Researcher: The starting design is a nanobody: EVQLLESGGGLVQPGGSLRLSCAASGFTSSDYAMSWVRQAPGKGPEWVSGIGPFFGTIYYADSVQGRFTISRDNSKNTLYLQMNSLRAEDTAVYYCARDKIIFLGGRILVIYMDSRGQGTLVTVSS

Its target is a bacterial GTP cyclohydrolase: MFVVIITYTKSLEIVDKYLAEHRAFLDEGYKKNCFVASGPKNPRVGGIIISQLKDKQQLETILSEDPYCIHQVADYKIMEFNPVKFHKDFASFI

Computed backbone of the complex, before any changes:
Amino acid sequence: MFVVIITYTKSLEIVDKYLAEHRAFLDEGYKKNCFVASGPKNPRVGGIIISQLKDKQQLETILSEDPYCIHQVADYKIMEFNPVKFHKDFASFI
Amino acid sequence: EVQLLESGGGLVQPGGSLRLSCAASGFTSSDYAMSWVRQAPGKGPEWVSGIGPFFGTIYYADSVQGRFTISRDNSKNTLYLQMNSLRAEDTAVYYCARDKIIFLGGRILVIYMDSRGQGTLVTVSS
């Protein structure tokens, strides 16, 4: 399971030009069971994606389709963890 | 070994249509970003269209938007370019390319052409 940390490298004005396309990218990720949850950081300097994928290279390849990546308005950090304890309602994502 | 074989080029009149094919072997094309690049006589290469890997996100150069359609048939491991409303300026050798993704320093994503075929000639002339 992966945590993707997105950090904006441009102003919010520039980033927001691609927000609708970014949300469409996320919708496809949910449809294909790649993503579990996502949202903006607080404060809004980036975002987080939680991915149920098990292959880091596959996740990197998928993230290349993110409009934020294509338009170079964000950097990505990928962290892997093994969920050894979790809420019962989370079990379907493991 | 990675191989890309373009076909479907030829001579066509302005306003006509052609469908280019790119047969891929030695890899699964749906695992990679794939693109069409063209090179007109005496000019540098020009990116035309791309299709992303797993989500299949599609992009077009402004010069071909609304006239060209990229597609992929995963069962045949083949990429297509449907070209409609062809113009003289579309005359070029068309290349199918496999694109590679690199994380520089673990944070920066870079996309570049990894492999291409030998090309297929499209001539648009009266």

How does it sit?

Modeller: Its CDR2 loop lies against target helices, with Phe55 nestled among the target's Phe25, Glu28, Gly29, Lys32, Cys34, Ile62 and Glu65. CDR3 reaches from target Ser64 to the strand carrying Tyr76. Numbering is sequential along each chain. All structures and outcomes here are computed predictions, not measurements. Each trial makes swaps in the template, the best nanobody so far.

Researcher: What about tyrosine in place of that Phe55, with valine in place of Ile101, which touches target Thr61 and Ser64?

Modeller: The pair is predicted to diminish binding. No reliable pose emerges, but the pocket may lack room for a hydroxyl.

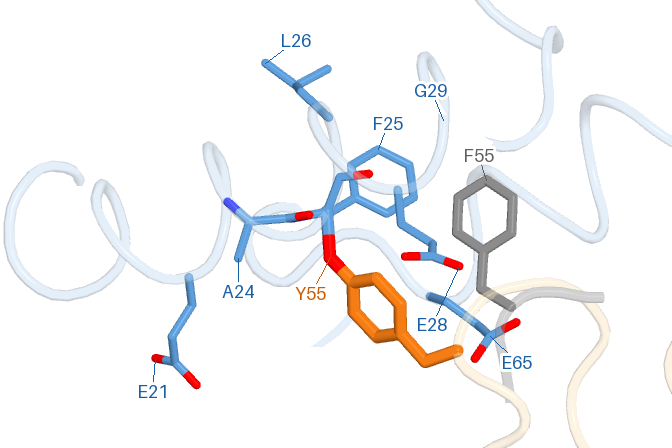
Tyrosine (orange) in place of Phe55 (gray), with target residues including Phe25, Glu28 and Gly29 in blue. Dashes in these pictures mark polar contacts in a single prediction; the text counts only contacts that most of the models share.

Researcher: Take serine in place of Pro53, leucine in place of Phe54 and tyrosine in place of Ile108. Pro53 and Phe54 rest on target Thr61; Ile108 has no steady partner.

Modeller: That scores below the template. Its placement is uncertain, though losing proline's rigidity could loosen CDR2.

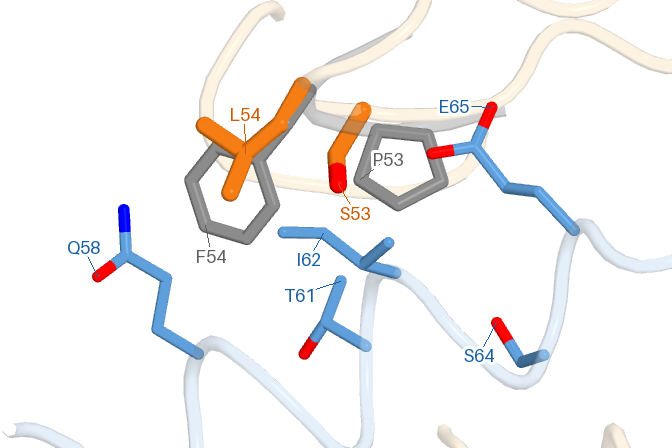
Serine in place of Pro53 and leucine in place of Phe54, near target Thr61 and Ile62.

Researcher: And threonine in place of Phe54, which covers target Gln58, Thr61 and Ile62, plus leucine in place of Gly106, which grazes target Tyr76 and Lys77?

Modeller: They are predicted to be harmless, and the template stays. Thr54 packs only against target Ile62, while Leu106 lies along the target strand, bonding to Tyr76's backbone. Loss and gain may cancel.

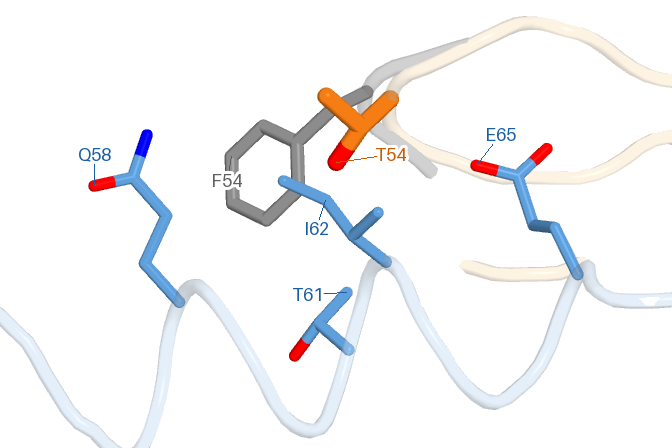
Threonine in place of Phe54, near target Gln58, Thr61 and Ile62.

Researcher: What of tyrosine in place of Phe54, with glutamine in place of Phe103, which contacts target Glu60 and Ile78?

Modeller: This scores level with the template and isn't kept. Tyr54 preserves the old ring's contacts, and Gln103 trades packing for a possibly equivalent hydrogen bond to target Tyr76's backbone.

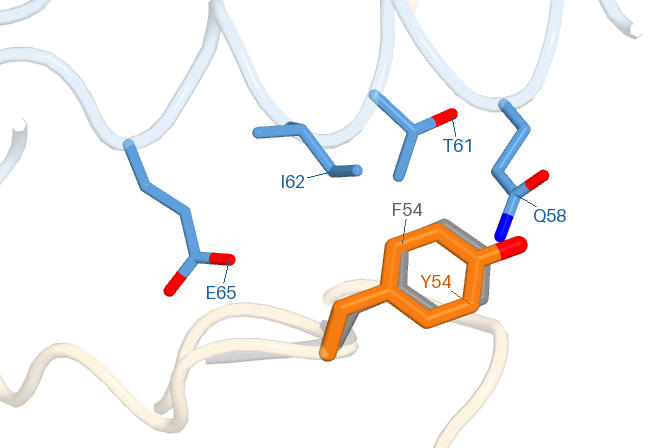
Tyrosine in place of Phe54, beside target Gln58, Thr61 and Ile62.

Researcher: Leucine in place of Phe55 in the pocket, and serine in place of Ile101 over target Thr61 and Ser64?

Modeller: Together they are predicted to be harmful. There is no dependable pose, but both side chains shrink, which probably costs packing.

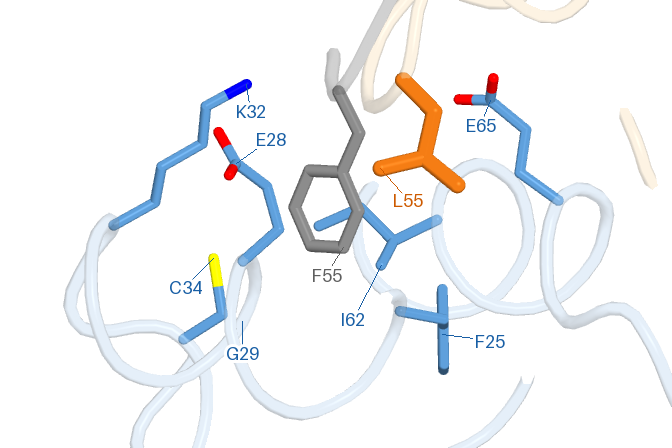
Leucine in place of Phe55, among target Phe25, Lys32 and Ile62.

Researcher: Consider serine in place of Phe54, valine in place of Phe55 and valine in place of Tyr59. The phenylalanines share target Ile62, and Tyr59 leans on target Ile70.

Modeller: The trial scores below the template, with no settled placement. Removing three aromatic rings plausibly strips too much surface from CDR2.

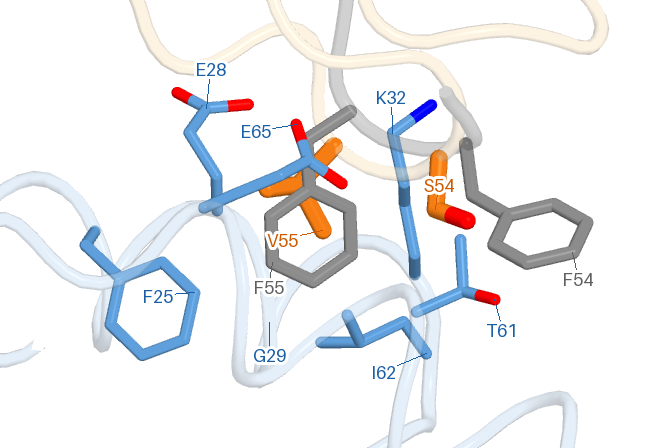
Serine in place of Phe54 and valine in place of Phe55, near target Phe25 and Ile62.

Researcher: How about tyrosine in place of Gly52, which skims target Glu65, and aspartate in place of Gly106, by target Tyr76 and Lys77?

Modeller: Those swaps are predicted to diminish binding. The geometry is unresolved; a ring at position 52 might crowd the loop.

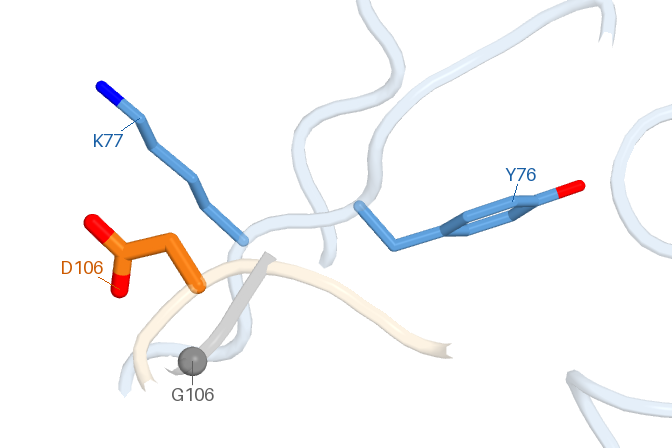
Aspartate in place of Gly106, near target Tyr76 and Lys77.

Researcher: And serine in place of Gly52, with threonine in place of Gly56, whose backbone bonds to target Glu65?

Modeller: This pair is predicted to be harmful. Without a trustworthy pose, I can only suggest that the loop's shape favors glycine at one or both sites.

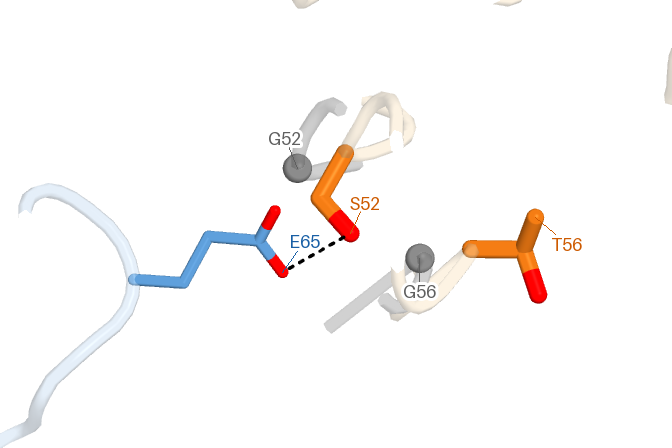
Serine in place of Gly52 and threonine in place of Gly56, around target Glu65.

Researcher: What about leucine in place of Pro53, which touches target Thr61 and Glu65, and tyrosine in place of Phe54, on the same helix?

Modeller: They are predicted to boost binding, giving a new template. Leu53 rests on target Thr61, and Tyr54 keeps the ring's packing while adding a backbone hydrogen bond to target Glu65. The nanobody's Ile108 also reaches target Tyr76, so both loops may sit better. Neither swap earns the credit alone.

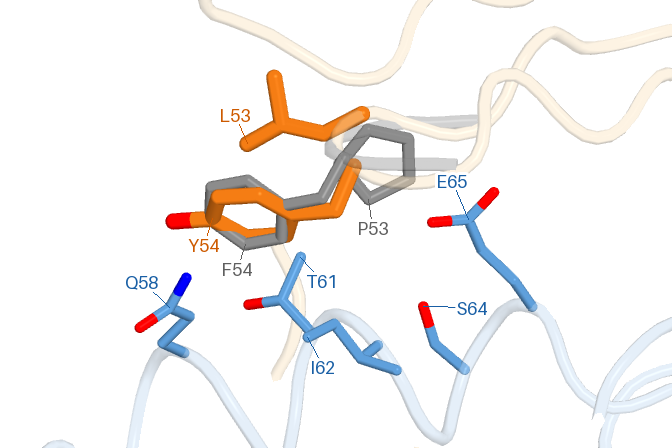
Leucine in place of Pro53 and tyrosine in place of Phe54, near target Thr61 and Glu65.

Researcher: Take valine in place of Ile101, tyrosine in place of Arg107 and arginine in place of Ile108. Here Ile101 touches target Ser64, Arg107 forms a salt bridge with target Asp75, and Ile108 covers target Leu63, Ser64, Cys69 and Tyr76.

Modeller: This scores above the template and replaces it. Arg108 takes over the salt bridge, Tyr107 pairs backbones with target Tyr76 as Gly106 lets go, and Val101 stays on target Ser64. The nanobody's Leu109 gains target Leu63 and Cys69. CDR3 seems to shift, satisfying both the acidic side chain and the hydrophobic patch.

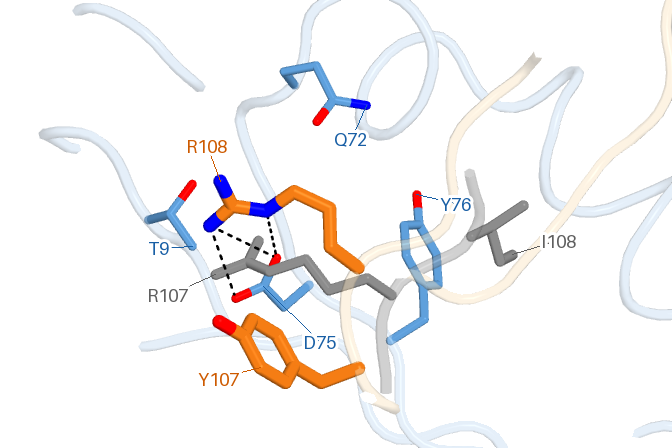
Tyrosine in place of Arg107 and arginine in place of Ile108, near target Asp75 and Tyr76, with the old binder laid onto the new pose.

Researcher: Proline in place of Leu53, tyrosine in place of Phe103 and arginine in place of Ile111? Their target partners are, respectively, Thr61; Glu60, Tyr76 and Ile78; and Ser64.

Modeller: The set is predicted to be harmless, and the template stands. Tyr103 hydrogen-bonds to the target strand's backbone and Arg111 to target Ser64, while Pro53 regains target Glu65. The new bonds may merely replace bonds to water.

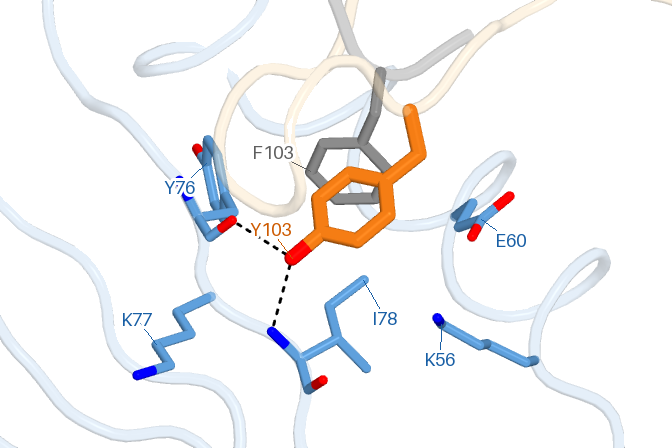
Tyrosine in place of Phe103, near target Glu60, Tyr76 and Ile78.

Researcher: What of glutamate in place of Gly56, bonded to target Glu65, and phenylalanine in place of Tyr59, on target Ile70?

Modeller: Predicted binding is about unchanged, so neither is kept. Both contacts persist, suggesting that neither this glycine nor the tyrosine's hydroxyl is essential.

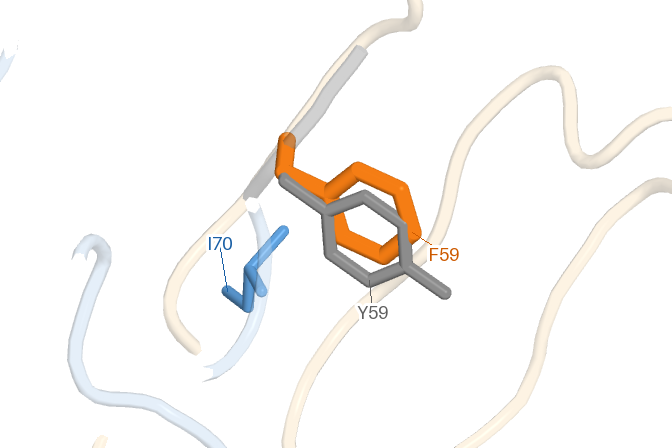
Phenylalanine in place of Tyr59, beside target Ile70.

Researcher: Consider proline in place of Ala33, isoleucine in place of Leu109 and leucine in place of Ile111. Ala33, in CDR1, lacks a stable contact; Leu109 touches target Glu60, Leu63, Cys69 and Tyr76; Ile111 meets target Ser64.

Modeller: These are predicted to be helpful and enter the template. Ile109 holds the hydrophobic patch, exchanging target Glu60 for Ser64, and Val101 gains target Thr61. Pro33 and Leu111 only brush the target. Such small shifts don't clearly explain the gain.

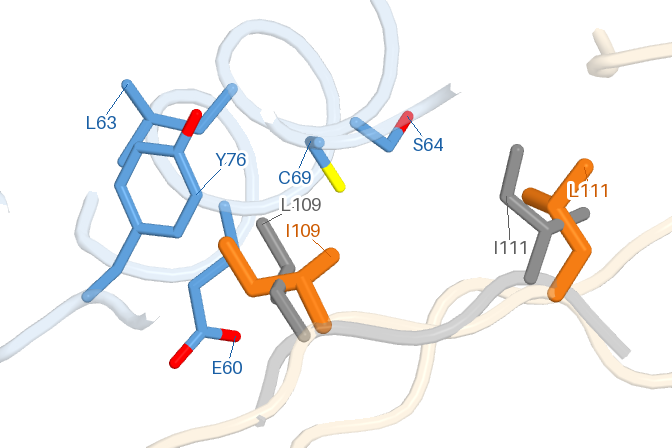
Isoleucine in place of Leu109 and leucine in place of Ile111, near target Leu63, Ser64 and Cys69.

Researcher: And lysine in place of Thr57, with tyrosine in place of Leu111? Thr57 packs against target Glu65 and bonds to it through backbone and side chain; Leu111 grazes target Ser64.

Modeller: That scores far below the template. Lys57 keeps only the backbone bond, while Tyr111 packs against and bonds to target Ser64. Losing threonine's hydroxyl is the likelier cause, with lysine's charge apparently no substitute, though the swaps aren't separated.

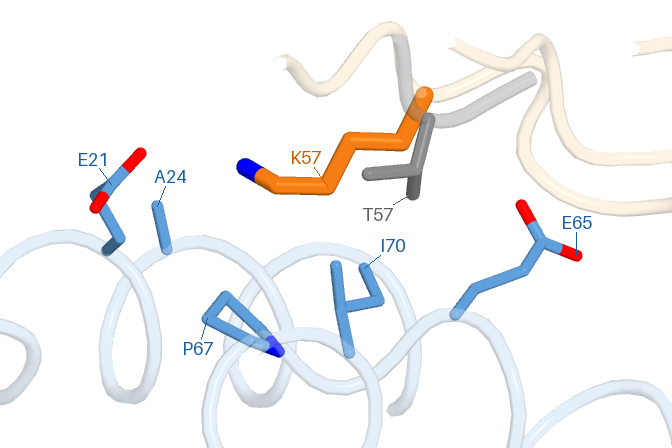
Lysine in place of Thr57, near target Glu65, Pro67 and Ile70.

Researcher: How about valine in place of Phe103, which spans target Glu60, Tyr76 and Ile78, and serine in place of Tyr107, which rests on target Asp75 and bonds to Tyr76?

Modeller: The pair is predicted to boost binding and is carried forward. Val103 touches only target Glu60, and Ser107 retains the backbone bond to target Tyr76. Lost contacts don't explain an improvement; perhaps smaller side chains let CDR3 settle.

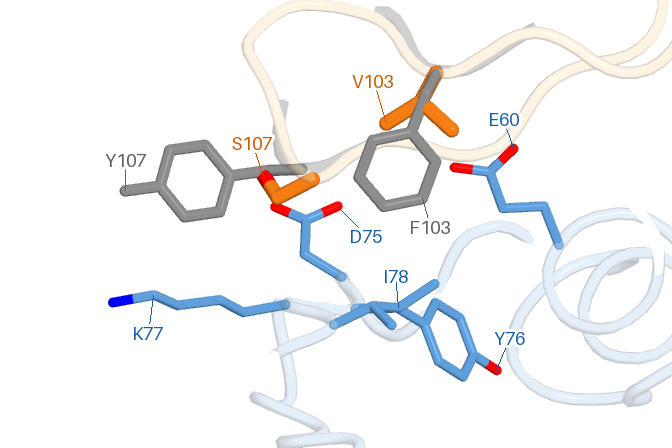
Valine in place of Phe103 and serine in place of Tyr107, near target Glu60, Asp75 and Tyr76.

Researcher: Leucine in place of Pro33, lysine in place of Gly52 and phenylalanine in place of Tyr59? Pro33 and Gly52 skim target Thr61 and Glu65, respectively, and Tyr59 covers target Ile70.

Modeller: They are predicted to be harmful. Lys52 bonds to target Ser64 and lies against Glu65, Leu33 makes little contact, and Phe59 keeps target Ile70. Since Phe59 is tolerated in another trial, strain from bulk at 52 or 33 seems more likely.

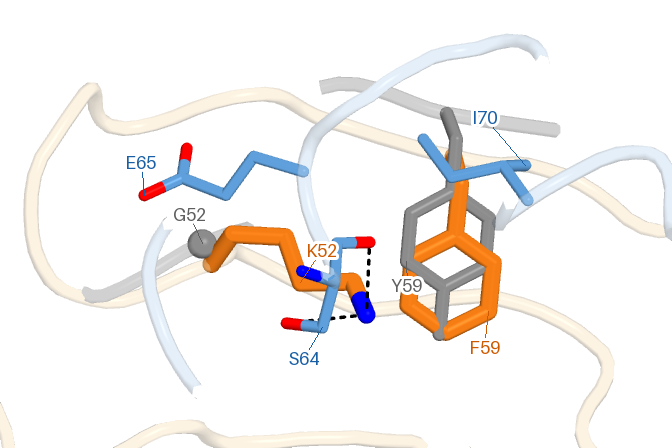
Lysine in place of Gly52 and phenylalanine in place of Tyr59, near target Ser64, Glu65 and Ile70.

Researcher: Which design is best overall?

Modeller: The template carrying Pro33, Leu53, Tyr54, Val101, Val103, Ser107, Arg108, Ile109 and Leu111, which scores far above the start with a confidently predicted interface: EVQLLESGGGLVQPGGSLRLSCAASGFTSSDYPMSWVRQAPGKGPEWVSGIGLYFGTIYYADSVQGRFTISRDNSKNTLYLQMNSLRAEDTAVYYCARDKVIVLGGSRIVLYMDSRGQGTLVTVSS

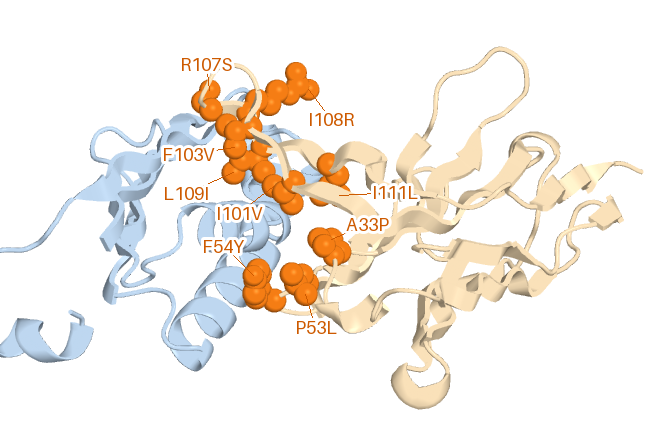
The final complex, with the target pale blue, the binder pale orange and side chains that differ from the start as orange spheres.

Researcher: What does this target want from a binder?

Modeller: In CDR2, the predictions favor phenylalanine at 55 in the helical pocket, threonine at 57 bonding to target Glu65, and a ring at 59 over target Ile70. A ring suits 54 too, though that position is more forgiving. In CDR3, they favor an aliphatic residue at 109 against target Leu63, Cys69 and Tyr76, and backbone pairing from 107 to the target strand; compact side chains suffice at 101, 103 and 107. They argue against replacing Gly52, Phe55 or Thr57: every trial doing so scores below its template, although always alongside other swaps.